A binder for this site on a TerB family tellurite resistance protein from Flavobacteriales faces a mixed chemical problem: greasy side chains, charges of both signs and exposed loop backbone lie close together. All structures and binding effects here are computed, not measured, and may be mistaken.

The target sequence: MSFIDALYSGDHAKAKSHIRNLVRIACADGNIDDAEFKLLLRIARKYEIDEDMVQDIIKNVDSLPFTPPSSKEERYVQLWNLGRMVMADGVKDPDELSKISRFAIGLGFKAEMVPGLVDEVIGIVEAKSYEDDAIDAITKYIKSH

The starting binder, a 70-residue helical miniprotein: SIEIYKEIFEILLKIAKSALKNGANSEDIEWHKGQYESMEEIVDKNPDNKEFKELLQEYRSVLKEMIKAQ

Structure prediction before any mutation:
Amino acid sequence: MSFIDALYSGDHAKAKSHIRNLVRIACADGNIDDAEFKLLLRIARKYEIDEDMVQDIIKNVDSLPFTPPSSKEERYVQLWNLGRMVMADGVKDPDELSKISRFAIGLGFKAEMVPGLVDEVIGIVEAKSYEDDAIDAITKYIKSH
Amino acid sequence: SIEIYKEIFEILLKIAKSALKNGANSEDIEWHKGQYESMEEIVDKNPDNKEFKELLQEYRSVLKEMIKAQ
Repeated sequence: MSFIDALYSGDHAKAKSHIRNLVRIACADGNIDDAEFKLLLRIARKYEIDEDMVQDIIKNVDSLPFTPPSSKEERYVQLWNLGRMVMADGVKDPDELSKISRFAIGLGFKAEMVPGLVDEVIGIVEAKSYEDDAIDAITKYIKSH
Repeated sequence: SIEIYKEIFEILLKIAKSALKNGANSEDIEWHKGQYESMEEIVDKNPDNKEFKELLQEYRSVLKEMIKAQ
């Protein structure tokens, strides 16, 4: 179930949990830069999680448990959607690889997998694939790795 | 990327320290063991990188404390 599906089905707590994990990863070094904060706010607003809640999560990040994602397929779809959001701002950001890599760790991918997986996701996003085609491509990548 | 792996190691270390502080359960510990093995592979492929070795050893120390506290 995607973040969008979770929100519309009333599964708002699951969406909050995923935002919390991404906030934890973004705050891993004790800092969030302005671009990361704006991205987190944009993601949170899509799921009707307001800025006050994001600020509260940031303030209390050390007291919150890490909650691993529930399935592989959910992780892949979420990483692709986060990649789309990072790349959709219209400005080519040299840190796109770093940002998507941070989110991959937050979604539970092992460190050794991350650079290859992120390159694959970036390629899928650049190809402007529809969701069904993107999921098929991610699935094929996973089976061969 | 060598620079991206350094950043990933630093993120993983911070997550591990938070898990130790907040009380890691057995599922958390298994997750961190898997990440440790993945970090080892990266360090083995980059034997001249002193900083990776230092980060790996610090991560291992935090993981040992998580297991001990359980």

Each mutant is compared with the parent sequence, the best design up to that point.

What happens when binder aspartate 28 changes to glutamate and tryptophan 31 to phenylalanine, both in helix 2? Predicted binding is stronger, and both substitutions are kept. The longer Glu28 rests against target Phe66, which aspartate only grazed, while Phe31 preserves tryptophan's contact with that ring. Either change could be responsible.

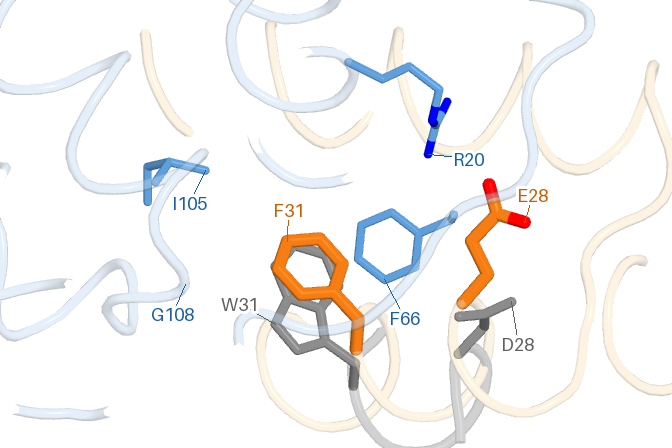
Aspartate 28 to glutamate and tryptophan 31 to phenylalanine near target Phe66 and Ile105, with old side chains gray, new ones orange and target residues blue. Only one of the repeated predictions is pictured each time, with dashes for its possible hydrogen bonds; some don't hold up in repeat predictions, and the text doesn't count them.

How does isoleucine 42 to leucine, further along helix 2, compare? Predicted binding is much weaker. Isoleucine sits against target Ala111 and Glu112, whereas leucine only brushes Glu112, and binder Ser38 loses its hydrogen bond to the Ala111 backbone. The two side chains are isomers, so the branch position probably matters.

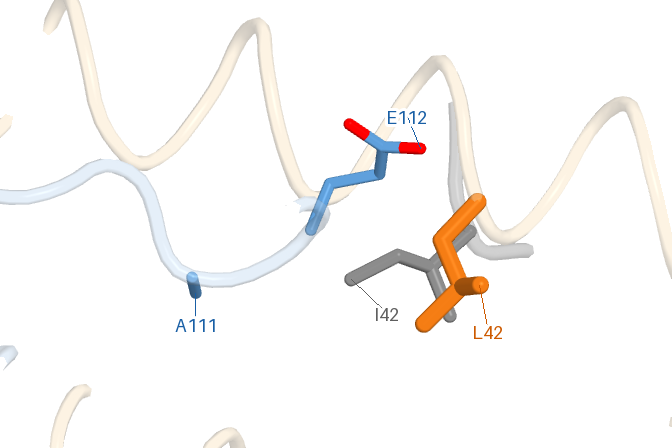
Isoleucine 42 to leucine beside target Ala111 and Glu112.

What of isoleucine 8 to threonine in helix 1, with phenylalanine 31 to tyrosine and lysine 45 to arginine? This mutant has much weaker predicted binding. The smaller, polar Thr8 retains target Ile105 and Ala111 but loses Val114. Tyr31 adds a hydrogen bond to the target's Ile105 backbone, and neither residue at 45 makes lasting contact. Poorer nonpolar packing at 8 is a plausible cause, though not an isolated one.

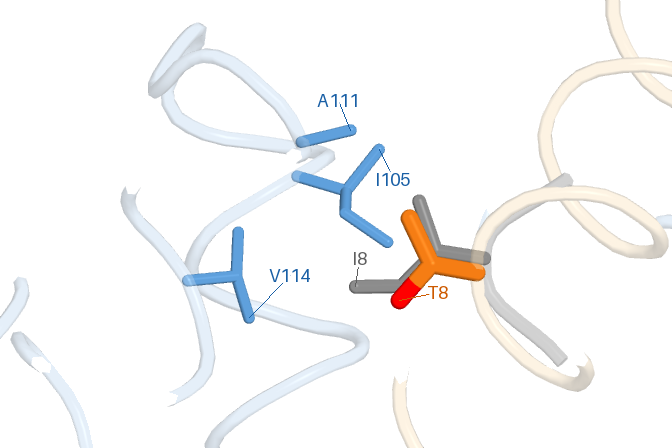
Isoleucine 8 to threonine near target Ile105, Ala111 and Val114.

What does glutamine 35 to aspartate do in helix 2? It greatly weakens predicted binding. Glutamine hydrogen-bonds to the backbone of target Phe109 and Ala111 and leans on Lys110. The mutant has no reliable pose, but shorter aspartate, lacking an amide hydrogen to donate, would presumably struggle to replace those bonds.

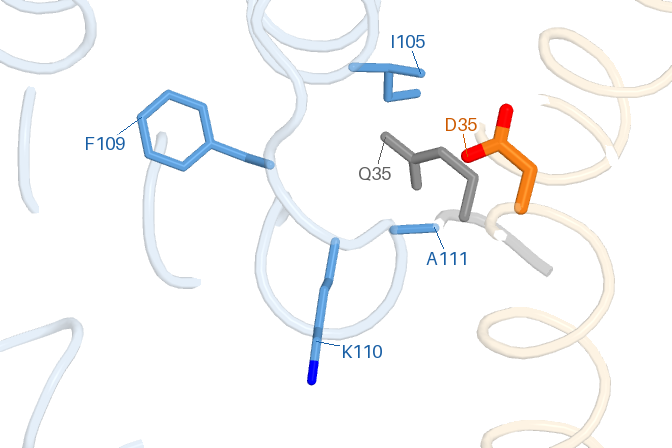
Glutamine 35 to aspartate by target Phe109, Lys110 and Ala111.

How do isoleucine 4 to alanine and asparagine 22 to lysine, at opposite ends of helix 1, fare together? Predicted binding is about the same, so the parent sequence stays. Ala4 settles against target Pro115, which isoleucine hardly reached. Lys22 trades a hydrogen bond to the backbone of target Asp62 for a salt bridge with its side chain, perhaps an even exchange.

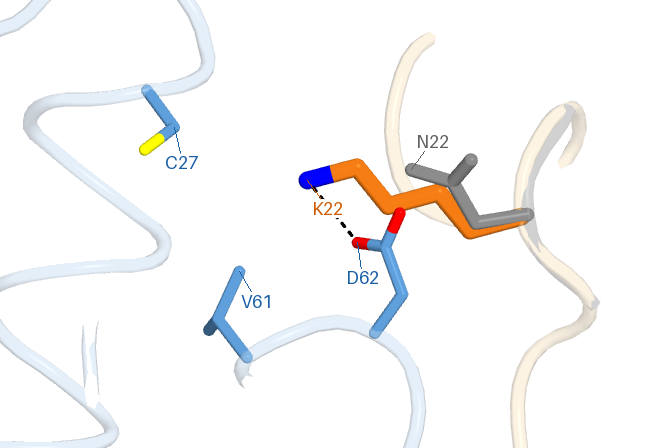
Asparagine 22 to lysine near target Val61 and Asp62, with the old binder laid onto the new pose.

What follows from phenylalanine 31 to leucine? Predicted binding weakens. The ring lay against target Phe66, whereas leucine merely grazes Pro68. An aromatic face seems better suited to covering this target loop.

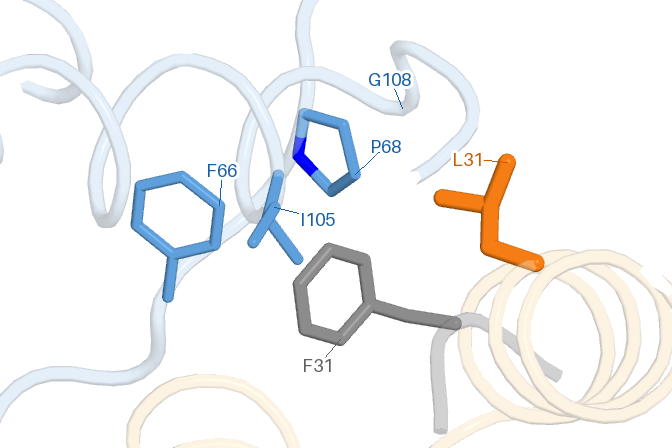
Phenylalanine 31 to leucine near target Phe66 and Pro68.

And isoleucine 4 to arginine? Predicted binding is stronger, and this mutant becomes the parent sequence. Isoleucine scarcely met target Ser101 and Pro115. Arginine lies along Pro115, hydrogen-bonds to its backbone and forms a salt bridge with target Asp119. Its long stem and charged tip appear to suit a nonpolar ring with an acid nearby.

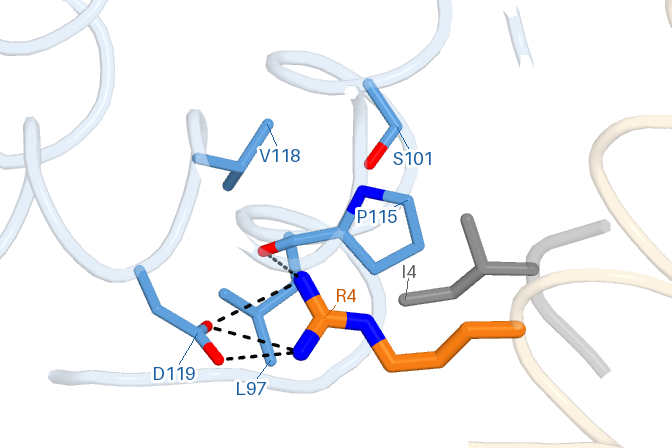
Isoleucine 4 to arginine near target Pro115 and Asp119.

What is the effect of isoleucine 11 to phenylalanine in helix 1? Predicted binding hardly changes, and the substitution is set aside. Both side chains contact target Arg102 and Ile105, so the ring finds no new partner. Binder Asn22 also lets go of target Asp62.

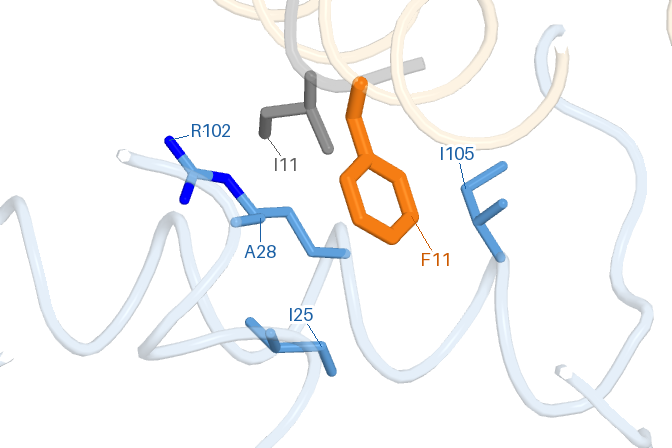
Isoleucine 11 to phenylalanine near target Arg102 and Ile105.

What if isoleucine 11 to phenylalanine is combined with asparagine 22 to lysine and, in helix 3, lysine 64 to aspartate? Predicted binding strengthens, and all three carry forward. Phe11 now also reaches target Ile25. Lys22 replaces a hydrogen bond to target Asp62 with a salt bridge, despite approaching the positive target Arg24. Binder position 64 has no stable contact either way. Since Phe11 alone made little difference, the gain may depend on the combination.

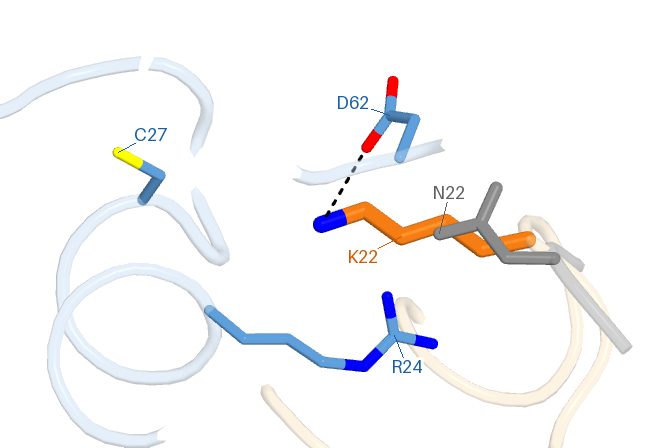
Asparagine 22 to lysine beside target Arg24 and Asp62.

Where does glutamine 35 to isoleucine lead? To much weaker predicted binding. No dependable pose emerges, but a hydrocarbon side chain cannot reproduce glutamine's hydrogen bonds to the target backbone.

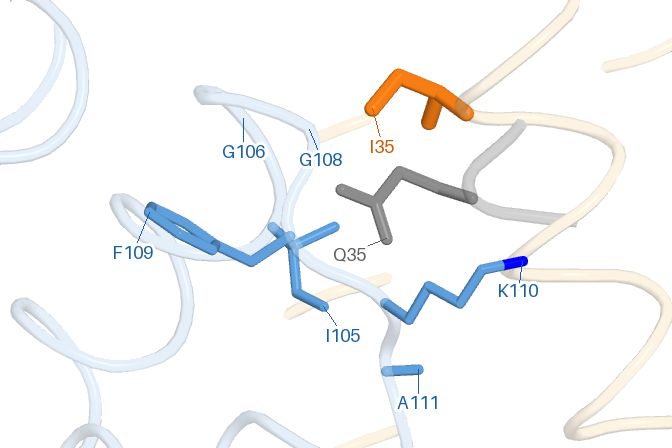
Glutamine 35 to isoleucine near target Phe109, Lys110 and Ala111.

How about glutamate 27 to proline, early in helix 2, with glutamine 35 to methionine? Predicted binding is weaker. Pro27 keeps target Pro68 but loses Phe66. Flexible Met35 finds packing against target Ile105 and Gly108, yet gives up the backbone hydrogen bonds. Both losses may contribute.

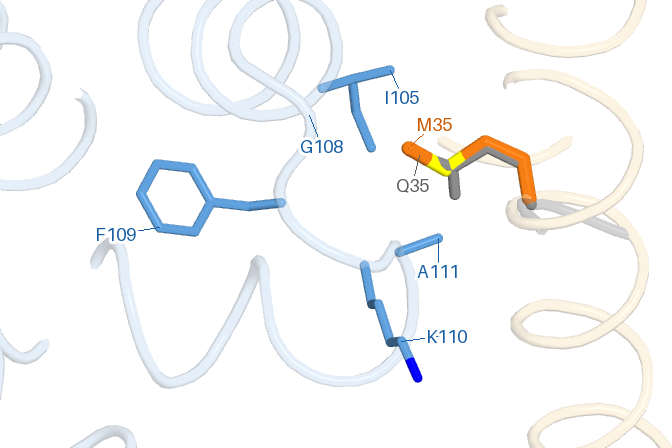
Glutamine 35 to methionine among target Ile105, Gly108 and Phe109.

What comes of asparagine 25 to isoleucine, in the loop before helix 2, plus glutamate 27 to tryptophan? The pair weakens predicted binding. Binder Ile25 lacks asparagine's hydrogen bond to the backbone of target Phe66. Trp27 touches Phe66 but loses Pro68, and binder Phe31 comes off Phe66, suggesting that the added bulk disturbs the existing fit.

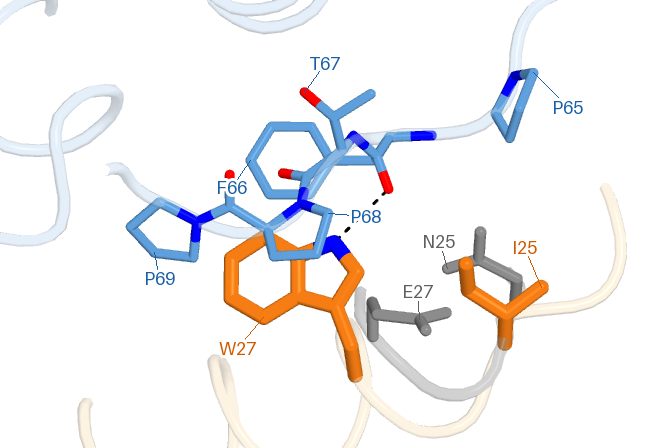
Asparagine 25 to isoleucine and glutamate 27 to tryptophan near target Phe66 and Pro68.

How does a mutant with glutamate 7 to glycine, lysine 14 to asparagine and glutamate 28 to asparagine perform? Its predicted binding is weaker. Binder Glu7 had only a faint contact with target Ser98, but two salt bridges vanish: binder Lys14 with target Asp29, and binder Glu28 with target Arg24. Their loss is a likely cause, though glycine may also loosen helix 1.

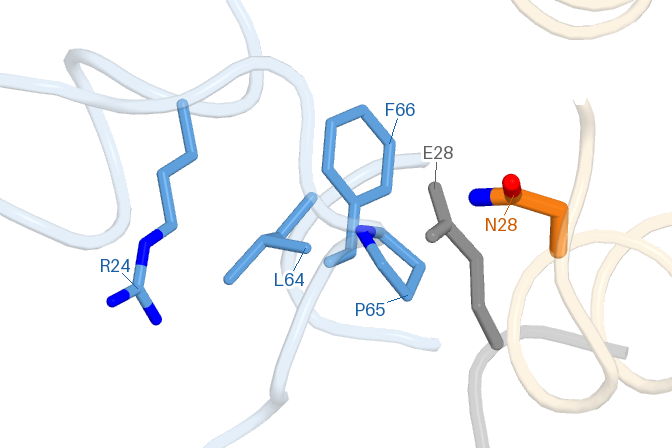
Glutamate 28 to asparagine near target Arg24, Pro65 and Phe66.

What does leucine 12 to tyrosine bring to helix 1? Predicted binding becomes much weaker. Tyrosine presses on target Ile105 and Ala111, which leucine touched lightly, but binder Phe11 loses Ile105, and binder Ile15 and Ser18 lose target Ala28. The larger ring may wedge its neighbors away.

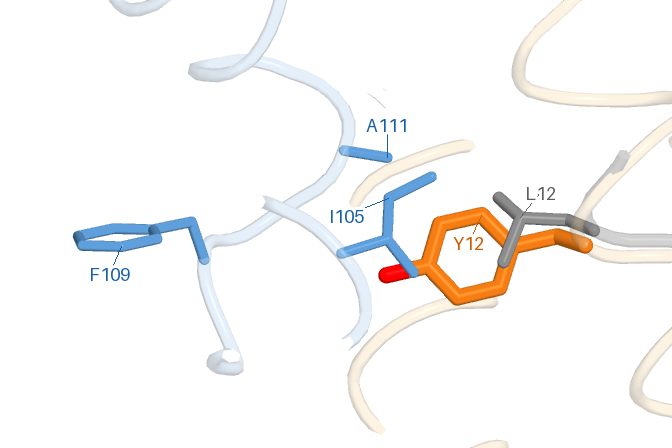
Leucine 12 to tyrosine near target Ile105 and Ala111.

And glycine 34 to aspartate in helix 2? Predicted binding is essentially unchanged, and glycine stays. Glycine skims target Lys110, while aspartate makes no persistent contact, so the nearby opposite charge yields no salt bridge.

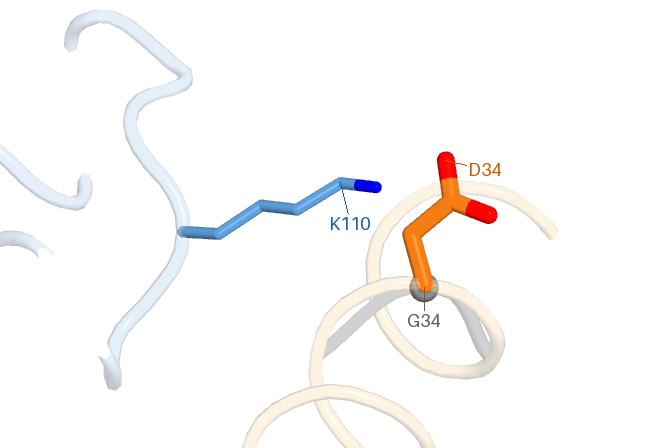
Glycine 34 to aspartate near target Lys110.

What results from arginine 4 to glycine together with glutamate 28 to leucine? Much weaker binding is predicted. Gly4 loses the contacts with target Pro115 and Asp119, while Leu28 only skims target Arg24 and Phe66. A salt bridge goes from each end of the interface, and their separate costs are unknown.

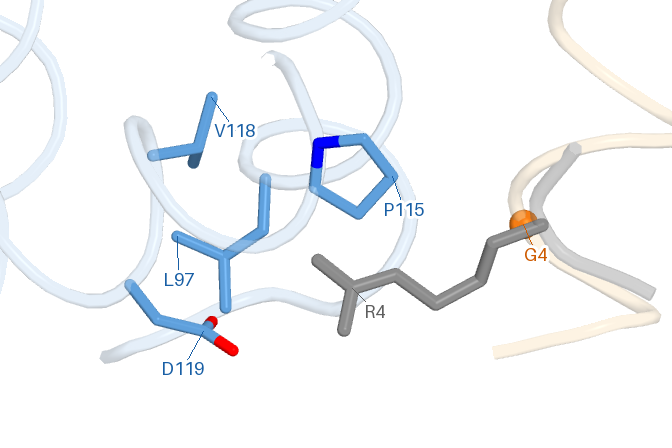
Arginine 4 to glycine near target Pro115 and Asp119.

How does isoleucine 15 to phenylalanine fare in helix 1? It strengthens predicted binding and is retained. The ring keeps target Ile25 and Ala28 and extends to Arg24 and Phe66. This broader packing apparently outweighs losses elsewhere, including binder Asn25's hydrogen bond. Binder Lys22 swaps its salt bridge for a hydrogen bond to the backbone of target Leu64.

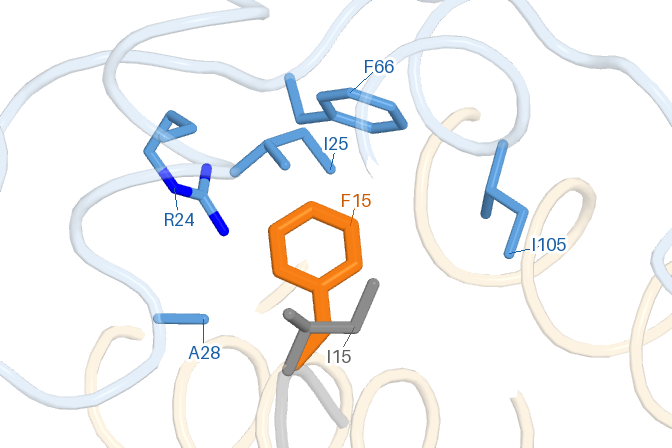
Isoleucine 15 to phenylalanine among target Arg24, Ile25, Ala28 and Phe66.

What happens with glutamine 35 to valine? Predicted binding is far weaker. Short, nonpolar valine holds no lasting contact, and binder Ile8, Phe31 and Ser38 each lose a partner. Glutamine's backbone hydrogen bonds probably help seat the surrounding interface.

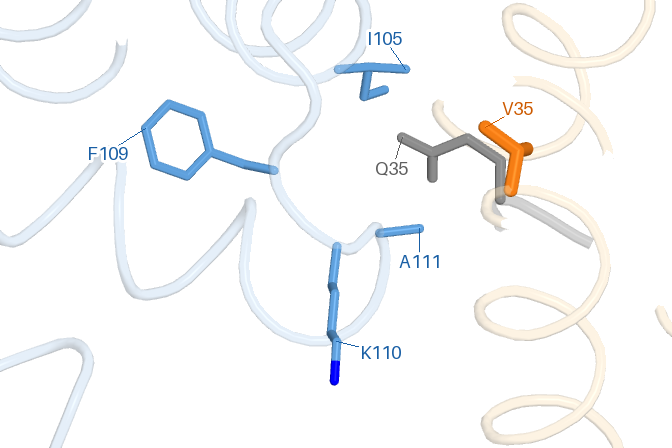
Glutamine 35 to valine near target Phe109, Lys110 and Ala111.

The best design overall carries Arg4, Phe11, Phe15, Lys22, Glu28, Phe31 and Asp64. Its modelled interface is confident, and its predicted binding is much stronger than the starting binder's.

The final sequence: SIERYKEIFEFLLKFAKSALKKGANSEEIEFHKGQYESMEEIVDKNPDNKEFKELLQEYRSVLDEMIKAQ

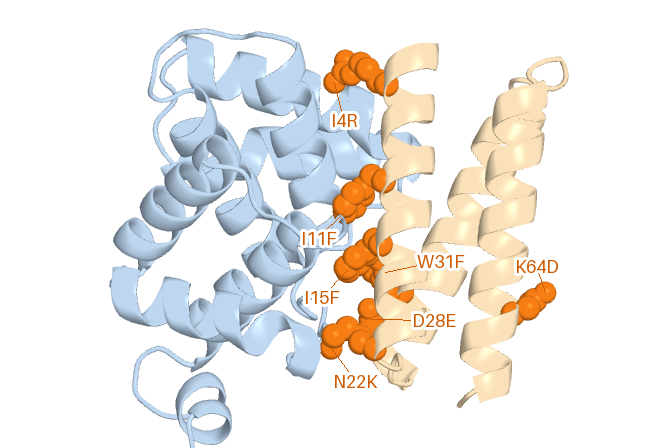
The final complex, with the target pale blue, the binder pale orange and side chains that differ from the start as orange spheres.

For this target, the predictions favor glutamine at binder position 35, hydrogen-bonded to the backbone of target Phe109 and Ala111. Every mutant replacing it has weaker predicted binding. Around it they favor fitted nonpolar side chains: binder Ile42 against target Ala111 and Glu112, Phe15 spanning target Ile25, Ala28 and Phe66, and an aromatic ring at 31 against Phe66. Binder Ile8 and Phe11 cover target Ile105, although the evidence for Ile8 is indirect and Phe11 alone is neutral.

At the edges, the predictions favor long, complementary charges, most clearly binder Arg4 reaching target Asp119. Binder Lys14 with target Asp29 and binder Glu28 with target Arg24 have support only from combined substitutions. The changes to avoid are leucine at 31 or 42, a bulky ring at 12, and any that trade away the backbone hydrogen bonds at 35.